A helical minibinder against a cupin domain-containing protein

The chemical problem at this site is how to cover a stretch of β-sheet that mixes greasy side chains with charged ones, burying the first without stranding the second. The target is a cupin domain-containing protein from Betaproteobacteria, and the binder is a 77-residue helical miniprotein. Structures and outcomes are all computed, not measured, with each verdict on binding drawn from a modelled interface.

Target sequence: MEAYRIKDSQIVAQAEGLRVIDQTLAPGECVPWHLHPDTDDYIICLRGVVEIRELNPAKVTTLKAAQRYRVLKRQPHTTINTSAEDCEILIVQGPGPIDSRTVPGVAR

Starting binder: DEEREREREELEEQAEEALRRGESPEEFYESLQSSSSERVDAKLLLGAIIYVEYRLDPKSSQERIWEEAIGLVELLF

Modelled complex:
């Protein structure tokens, strides 16, 4: 997956088959459409509001602070901040090989 | 930043001592919360516990470590 720009991204923890990331998205920022072949994303909104959009099937999930959502392996998704304030999310990735693959074209 | 690095290192040392004594991560967290007047940063604590657990048992299954991480997130956040 190619690099993308968001306000902040830090690895909080990692081990073989596990990675925990803390991300801050400024208004309008997103992690582009991608999927993980072998791992789930357990996503927790820590502050602000974040939108998780998925495909196959199409779905939009909005998380406010303290809300969580699990994106299953192979599920195409993007995380986007459509609000006017920063949001911060924690992502627990696993179990298994951590890999991100860009989802072409359909990311509309 | 220097203060945050020092805090992380202290948490790792404390976690290692507790886990080597056989305390669970939950027992360690509860002990730490009852003995401190200041709330511990949940992200630093999560990172410290995961780091120590992986060091103490690097052969643990990936499913177990992931389930532990989820449980810790539910405990701390």
């Amino acid at each position: 997956m190619e690099a993308y720009r968001i306000k902040d991204s830090q690895i909080v923890a990692q081990a073989e088959g596990l990675r925990v990331i803390d991300q801050t998205l400024a208004p309008g920022e997103c992690v582009p459409w991608h999927l993980h072949p072998d791992t789930d994303d357990y996503i927790i909104c820590l502050r602000g509001v974040v939108e998780i959009r998925e495909l196959n099937p199409a779905k939009v999930t909005t998380l406010k602070a303290a809300q969580r959502y699990r994106v299953l392996k192979r599920q195409p998704h993007t995380t986007i901040n459509t609000s006017a304030e920063d949001c911060e999310i924690l992502i627990v990735q696993g179990p298994g090989p951590i890999d991100s693959r860009t989802v072409p074209g359909v990311a509309r | 930043d220097e203060e945050r690095e020092r805090e992380r290192e202290e948490l790792e040392e404390q976690a290692e001592e507790a886990l080597r004594r056989g305390e669970s991560p939950e027992e360690f967290y509860e002990s730490l919360q009852s003995s401190s007047s200041e709330r511990v940063d949940a992200k630093l604590l999560l990172g410290a516990i995961i780091y120590v657990e992986y060091r103490l048992d690097p052969k643990s299954s990936q499913e177990r470590i992931w389930e532990e991480a989820i449980g810790l997130v539910e405990l701390l956040f």

The binder meets the target mainly through helix 3, which runs along target residues Val12 to Leu18, and helix 4, which crosses the sheet near target Tyr42 and Val92. Every edit is in the binder, and each design is compared with the parent, the best design so far.

1. Gly47Trp + Tyr54Phe is predicted to diminish binding greatly. In helix 3, Gly47 only grazes target Val12 and Ala13, whereas Trp47 presses against both. Phe54 keeps the tyrosine's contacts with target Ala15 and Glu16. The indole may be too bulky for this gap, though the lost hydroxyl cannot be excluded.

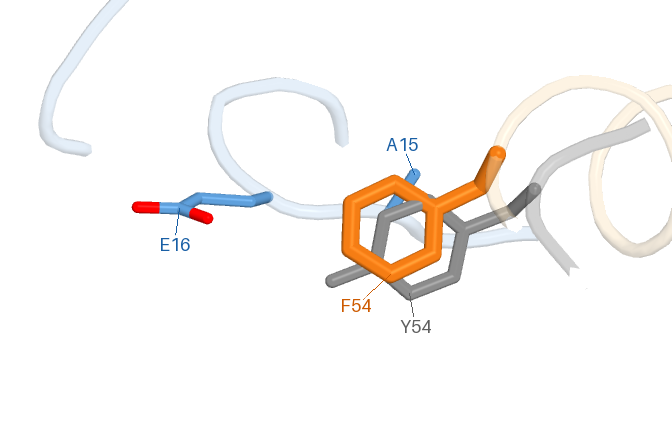
Tyr54Phe beside target Ala15 and Glu16, with the old side chain gray, the new one orange and target residues blue. Only one of the repeated predictions is pictured each time, with dashes for its possible hydrogen bonds; the text counts only contacts that most of the models share.

2. Val40Ile + Tyr51Phe + Arg64Glu ranks lower than the parent. These positions, in a loop, helix 3 and helix 4 respectively, make no lasting contact with the target before or after, so the contacts leave the result unexplained.

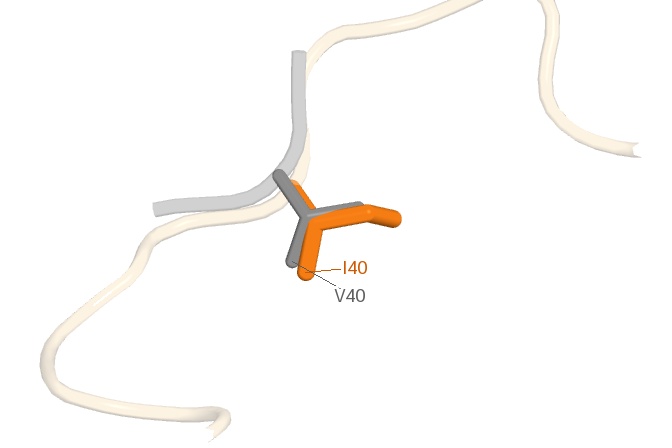
Val40Ile, with no target residue near enough to draw.

3. Ile70Ser + Phe77Gln is far less likely to bind, by the model, which finds no reliable placement for it. The parent's Ile70, in helix 4, rests on target Tyr42 and Val92, and its terminal Phe77 covers target Leu46 and Leu90. Polar replacements probably leave both greasy patches poorly covered.

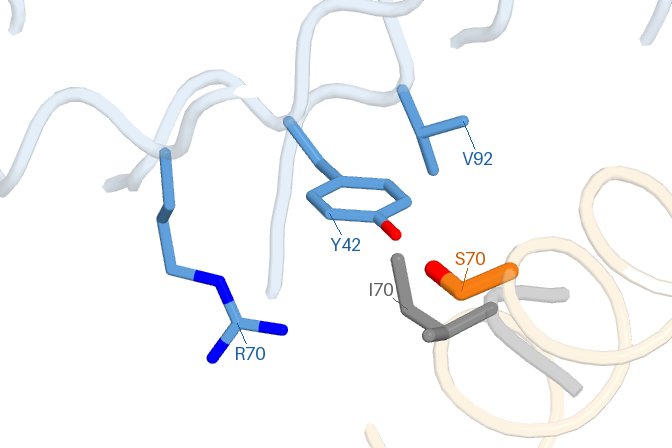
Ile70Ser near target Tyr42, Arg70 and Val92, with the designs superposed.

4. Gly47Phe + Ile50Ser is computed to be highly unfavorable, and its binding mode is uncertain. A ring again replaces the glycine facing target Val12 and Ala13, while serine removes the hydrocarbon that Ile50 lays on target Ala13 and Leu18. Either crowding or lost burial could be responsible.

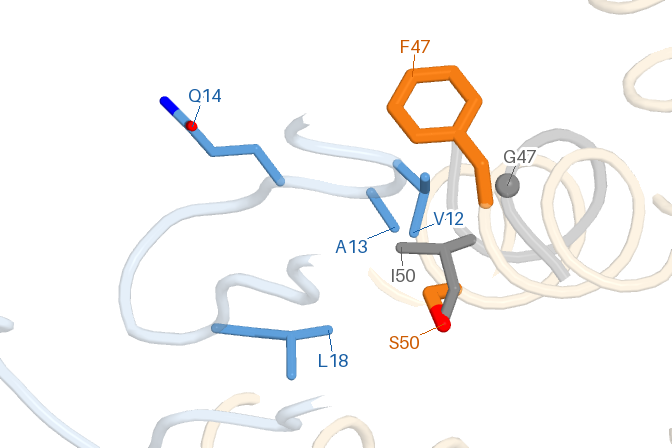
Gly47Phe and Ile50Ser near target Val12, Ala13, Gln14 and Leu18.

5. Tyr54His + Glu63Tyr + Phe77Trp is predicted to be severely damaging. In the parent, these positions touch target Ala15 and Glu16, Pro95, and Leu46 and Leu90, respectively. The variant has no trustworthy docked structure, so the loss cannot be traced to any one ring.

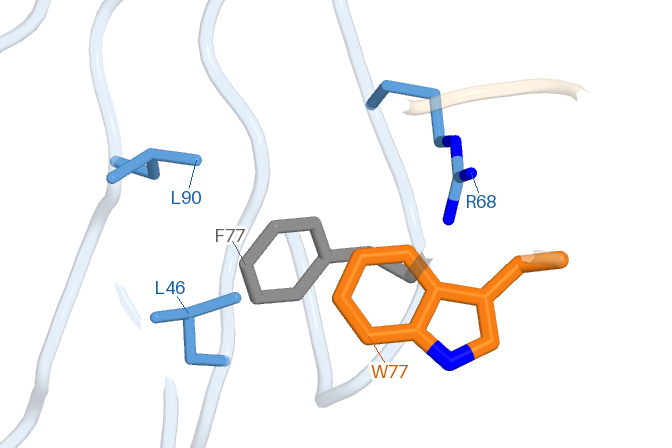
Phe77Trp near target Leu46, Arg68 and Leu90, with the designs superposed.

6. Tyr54Pro + Trp66Phe + Glu74Asp is predicted to be tolerated, ranking about level with the parent, which stays. Pro54 only brushes target Ala15, suggesting that the tyrosine is dispensable. In helix 4, Phe66 gives up the indole's hydrogen bond to the target Gly94 backbone, but adds target Val92 and Gln93 to its contacts with Arg70, Gly94 and Pro95. Asp74 preserves the hydrogen bond to target Tyr42 and the salt bridge to Arg68. Binder Glu67 gains a salt bridge to target Arg70, while binder Ile65 and Ile70 lose some packing, so gains and losses may cancel.

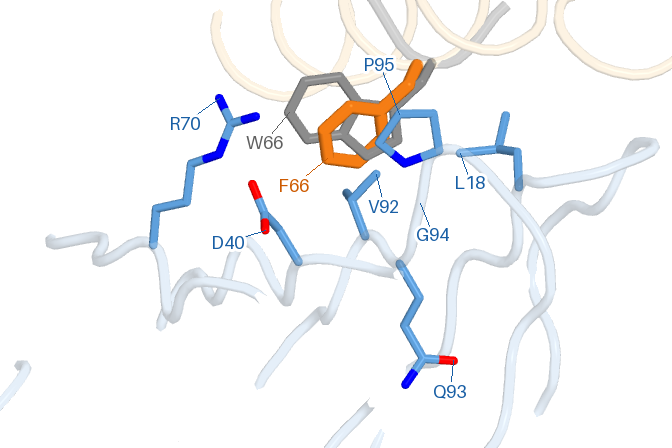
Trp66Phe among target Leu18, Arg70, Val92, Gln93, Gly94 and Pro95.

7. Lys43Leu + Ile70Leu ranks far lower, with no dependable pose. The parent's Lys43, in helix 3, forms salt bridges with target Asp22 and Glu88, which leucine cannot do. That looks more disruptive than exchanging isomers over target Tyr42 and Val92, although this design does not separate the two.

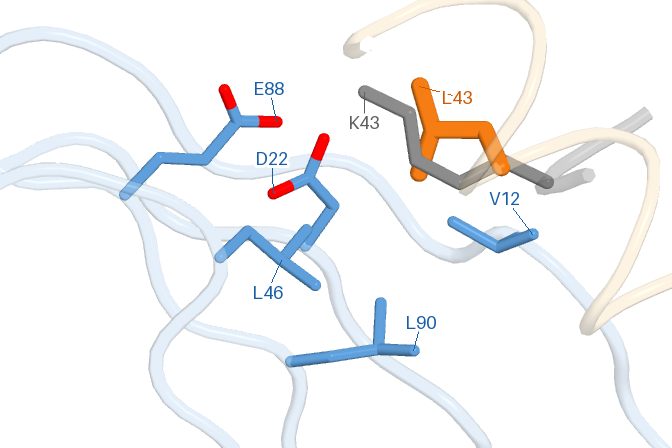
Lys43Leu near target Val12, Asp22, Glu88 and Leu90.

8. Arg8Val + Ile50Val + Tyr54Gly is computed to be unfavorable. Val8, in helix 1, loses the arginine's faint touch on target Val12, and Gly54 lets go of target Ala15 and Glu16. Val50 still reaches target Ala13 and Leu18 and adds Gln14. Packing also shifts nearby, with binder Ile65 leaving target Leu18 and binder Trp66 meeting it. Trimming several side chains together may loosen this edge.

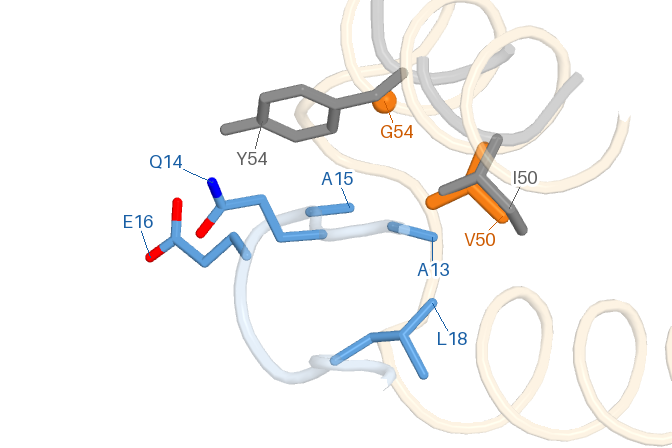
Ile50Val and Tyr54Gly along target Ala13, Gln14, Ala15, Glu16 and Leu18.

9. Glu7Ile + Trp66Phe + Ile70Leu is predicted to boost binding and becomes the parent. Position 7, in helix 1, stays clear of the target, and Leu70 keeps isoleucine's contacts with target Tyr42 and Val92. Phe66 again trades the hydrogen bond for broader packing, from target Val92 through Pro95 and against Arg70. The smaller ring plausibly sits closer to the strand, but no edit is isolated. Leucine's acceptance here points to Lys43Leu as the likelier problem in design 7.

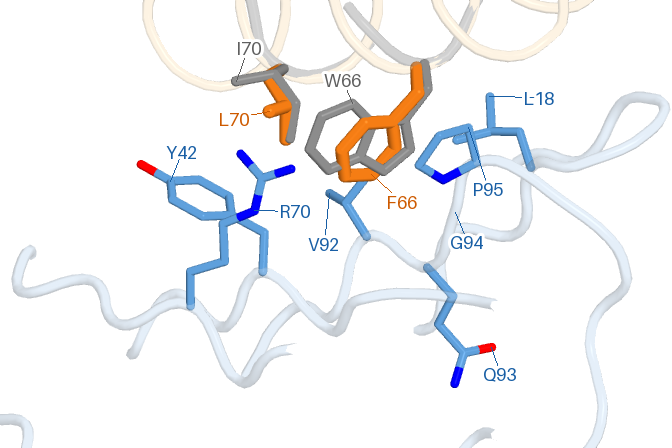
Trp66Phe and Ile70Leu against target Tyr42, Arg70 and Val92 to Pro95.

10. Ile50Val + Phe66Arg is predicted to diminish binding sharply. Val50 keeps target Ala13 but loses Leu18. Arg66 hydrogen-bonds to the target Gly94 backbone and touches Leu18, yet abandons Val92 and Gln93 and brings its positive charge close to target Arg70. Repulsion and poorer packing may outweigh the added hydrogen bonds, which include one from binder Gln62 to the target Gly96 backbone.

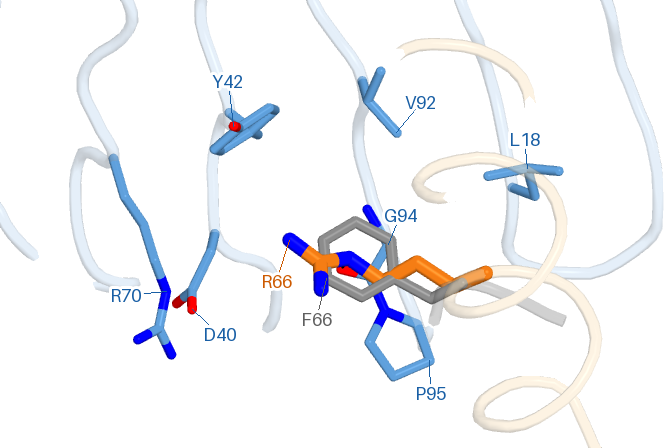
Phe66Arg near target Leu18, Arg70, Val92, Gly94 and Pro95.

11. Ile65Ala + Glu67Asp is computed to be roughly neutral and is not kept. Both edits shorten helix 4 side chains. Ala65 scarcely reaches target Leu18, which binder Ile50 also leaves, and Asp67 loses a marginal contact with target Arg70. These contacts appear to contribute little.

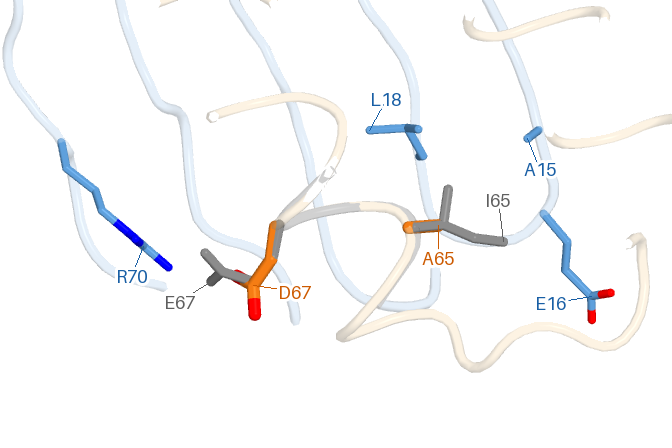
Ile65Ala and Glu67Asp near target Ala15, Glu16, Leu18 and Arg70.

12. Gln62Met + Phe66Trp is much less likely to bind, by the model, and docks differently. Residue 62, in helix 4, moves from target Glu16 and Gly17 to Leu18, Tyr42, Gly94 and Pro95, while Trp66 moves over to target Tyr42, Ile43, Ile44 and Arg68, retaining Val92. Since tryptophan suits the original pose in the starting design, methionine may be drawing the helix toward greasier surface.

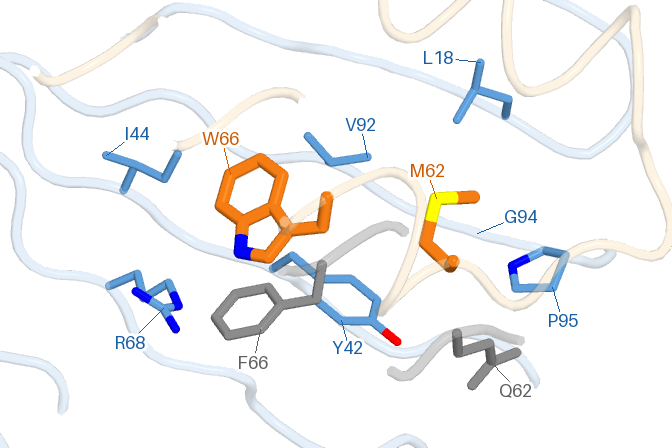
Gln62Met and Phe66Trp near target Leu18, Tyr42, Ile44 and Val92, with the designs superposed.

13. Glu30Arg + Phe66Arg + Glu74Asp is predicted to be very damaging. Position 30, in helix 2, is off the interface. Arg66 bonds to the target Gly94 backbone and lies on Leu18 and Tyr42, forfeiting the ring's broad packing. Asp74 keeps the salt bridge to target Arg68 but loses the hydrogen bond to Tyr42. Aspartate is tolerated in design 6, so suspicion falls on the arginine shared with design 10.

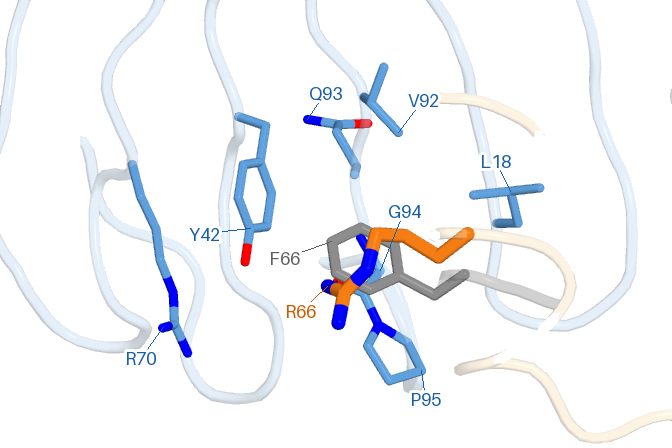
Phe66Arg near target Leu18, Tyr42, Arg70 and Val92 to Pro95.

14. Leu46Val + Ile50Val + Ala69Met ranks far below the parent and cannot be docked with confidence. In the parent, Leu46 and Ile50 of helix 3 cover target Val12, Ala13 and Leu18, and Ala69 of helix 4 also meets Leu18. Shrinking one helix's side chains while enlarging the other's could spoil their joint fit.

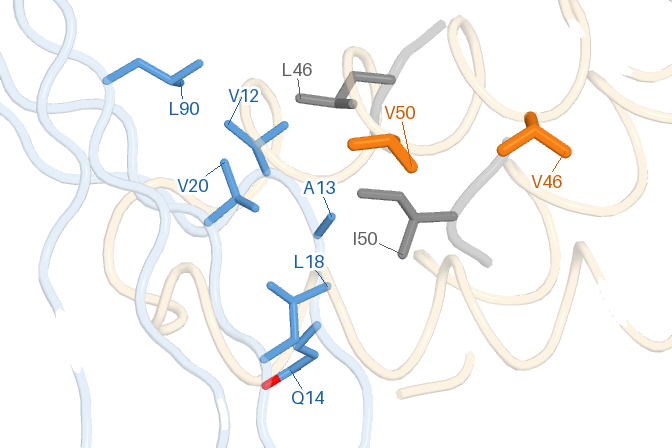
Leu46Val and Ile50Val near target Val12, Ala13, Leu18 and Val20, with the designs superposed.

15. Lys43Tyr + Val73Ile is computed to be strongly unfavorable. Tyr43 lies against target Val12 and Leu90 and hydrogen-bonds to Asp22, but the salt bridges to Asp22 and Glu88 are gone. In helix 4, Ile73 keeps target Leu90 and swaps Ile44 for Val92. Binder Ile50 and Tyr54 also lose contacts along the target's edge. With design 7, this suggests that the acidic patch needs a positive partner.

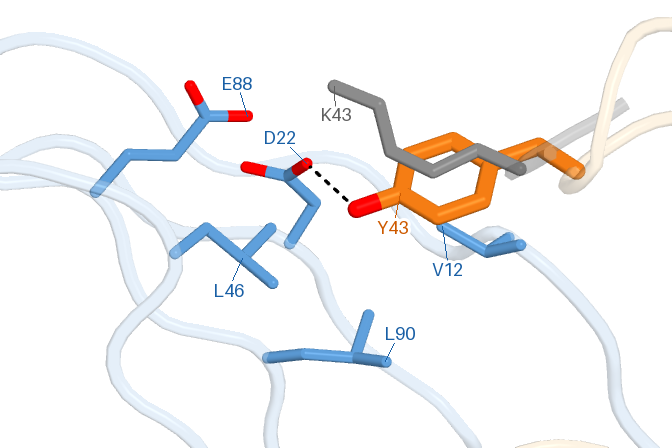
Lys43Tyr among target Val12, Asp22, Glu88 and Leu90.

16. Asp1Ser + Ile50Leu is predicted to be advantageous and takes over as the parent. Residue 1 has no steady target contact in either form. Leu50 retains target Ala13 but loses Leu18, and binder Tyr54 drops target Glu16, so the contacts do not explain the gain. Leucine's greater preference for helices might help, as might the changed terminus.

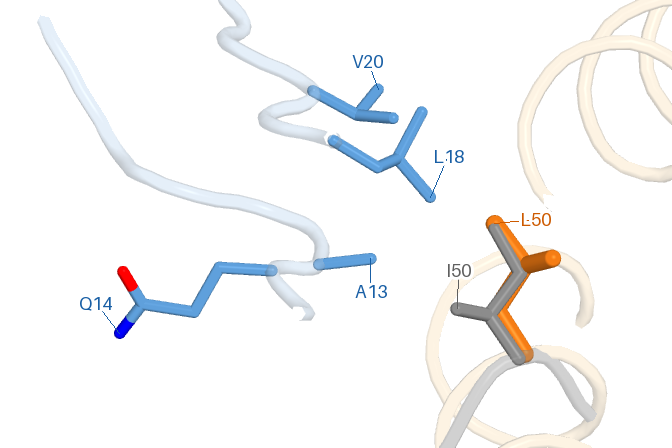
Ile50Leu near target Ala13, Gln14, Leu18 and Val20.

17. Glu63Ala + Ala69Val is predicted to diminish binding substantially, and the binder shifts on the sheet. Ala63 loses glutamate's contact with target Pro95, and Val69 meets target Tyr42 instead of Leu18. Binder Arg8 loses a hydrogen bond to the target Val12 backbone, while binder Ile65 and Phe77 leave target Leu18 and Leu46. The branched valine may be wedging helix 4 out of position.

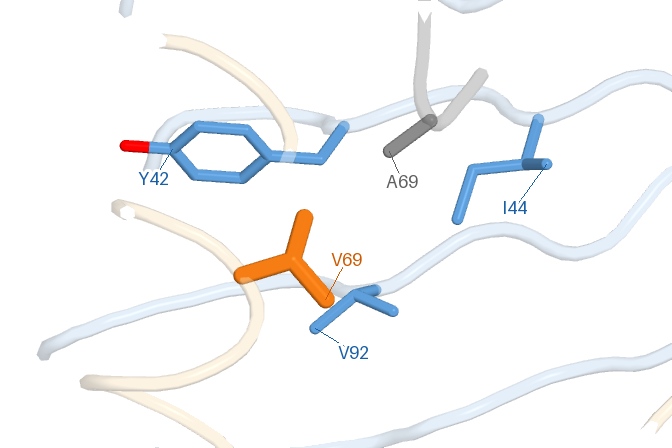
Ala69Val near target Tyr42, Ile44 and Val92, with the designs superposed.

18. Ser37Gly + Tyr51Phe + Ala69Val ranks much lower. Positions 37, in a loop, and 51 stay out of contact. Val69 remains on target Leu18 and helix 3 gains some packing, but binder Arg8 and Ile65 lose the same contacts as in design 17. Crowding at position 69 would fit all three designs that enlarge it, although Tyr51Phe also appears in the lower-ranked design 2.

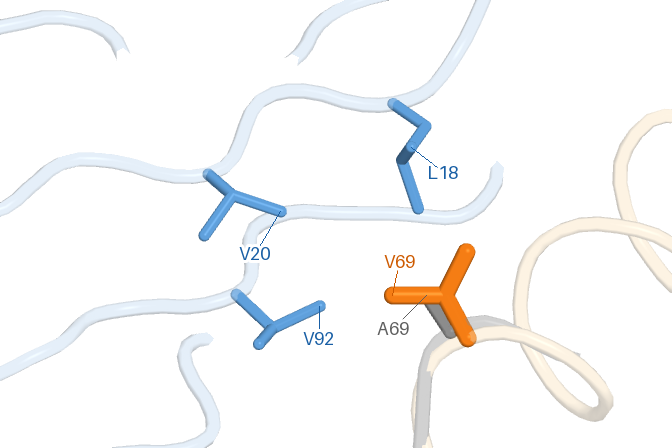
Ala69Val near target Leu18, Val20 and Val92.

The best design overall is design 16, which carries Asp1Ser + Glu7Ile + Ile50Leu + Trp66Phe + Ile70Leu. It is predicted to bind better than the start, and its interface is modelled with confidence.

Final binder: SEERERIREELEEQAEEALRRGESPEEFYESLQSSSSERVDAKLLLGAILYVEYRLDPKSSQERIFEEALGLVELLF

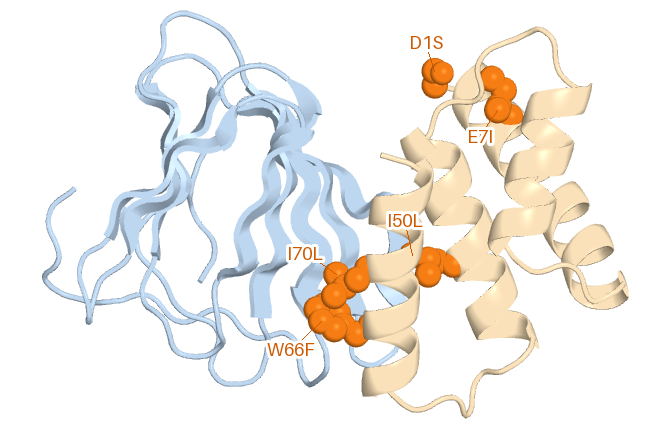
The final complex, with the target pale blue, the binder pale orange and side chains that differ from the start as orange spheres.

The predictions favor a closely fitted hydrophobic center with complementary charges around it, though each preference is inferred from combined edits. The center is binder Phe66 on target Val92 to Pro95, supported by leucine or isoleucine at binder position 70 over target Tyr42 and Val92, Val73 on target Ile44, and Phe77 on target Leu46 and Leu90. Binder position 50 does best with leucine beside target Ala13. At the rim, the model favors binder Lys43 against target Asp22 and Glu88, and an acid at binder position 74 against target Arg68 and Tyr42. Binder positions 54, 65 and 67 appear more forgiving.

The changes to avoid in the binder, by these predictions, are rings in place of Gly47, larger side chains in place of Ala69, arginine at 66, methionine at 62, an uncharged residue at 43, and polar residues at 50, 70 or 77.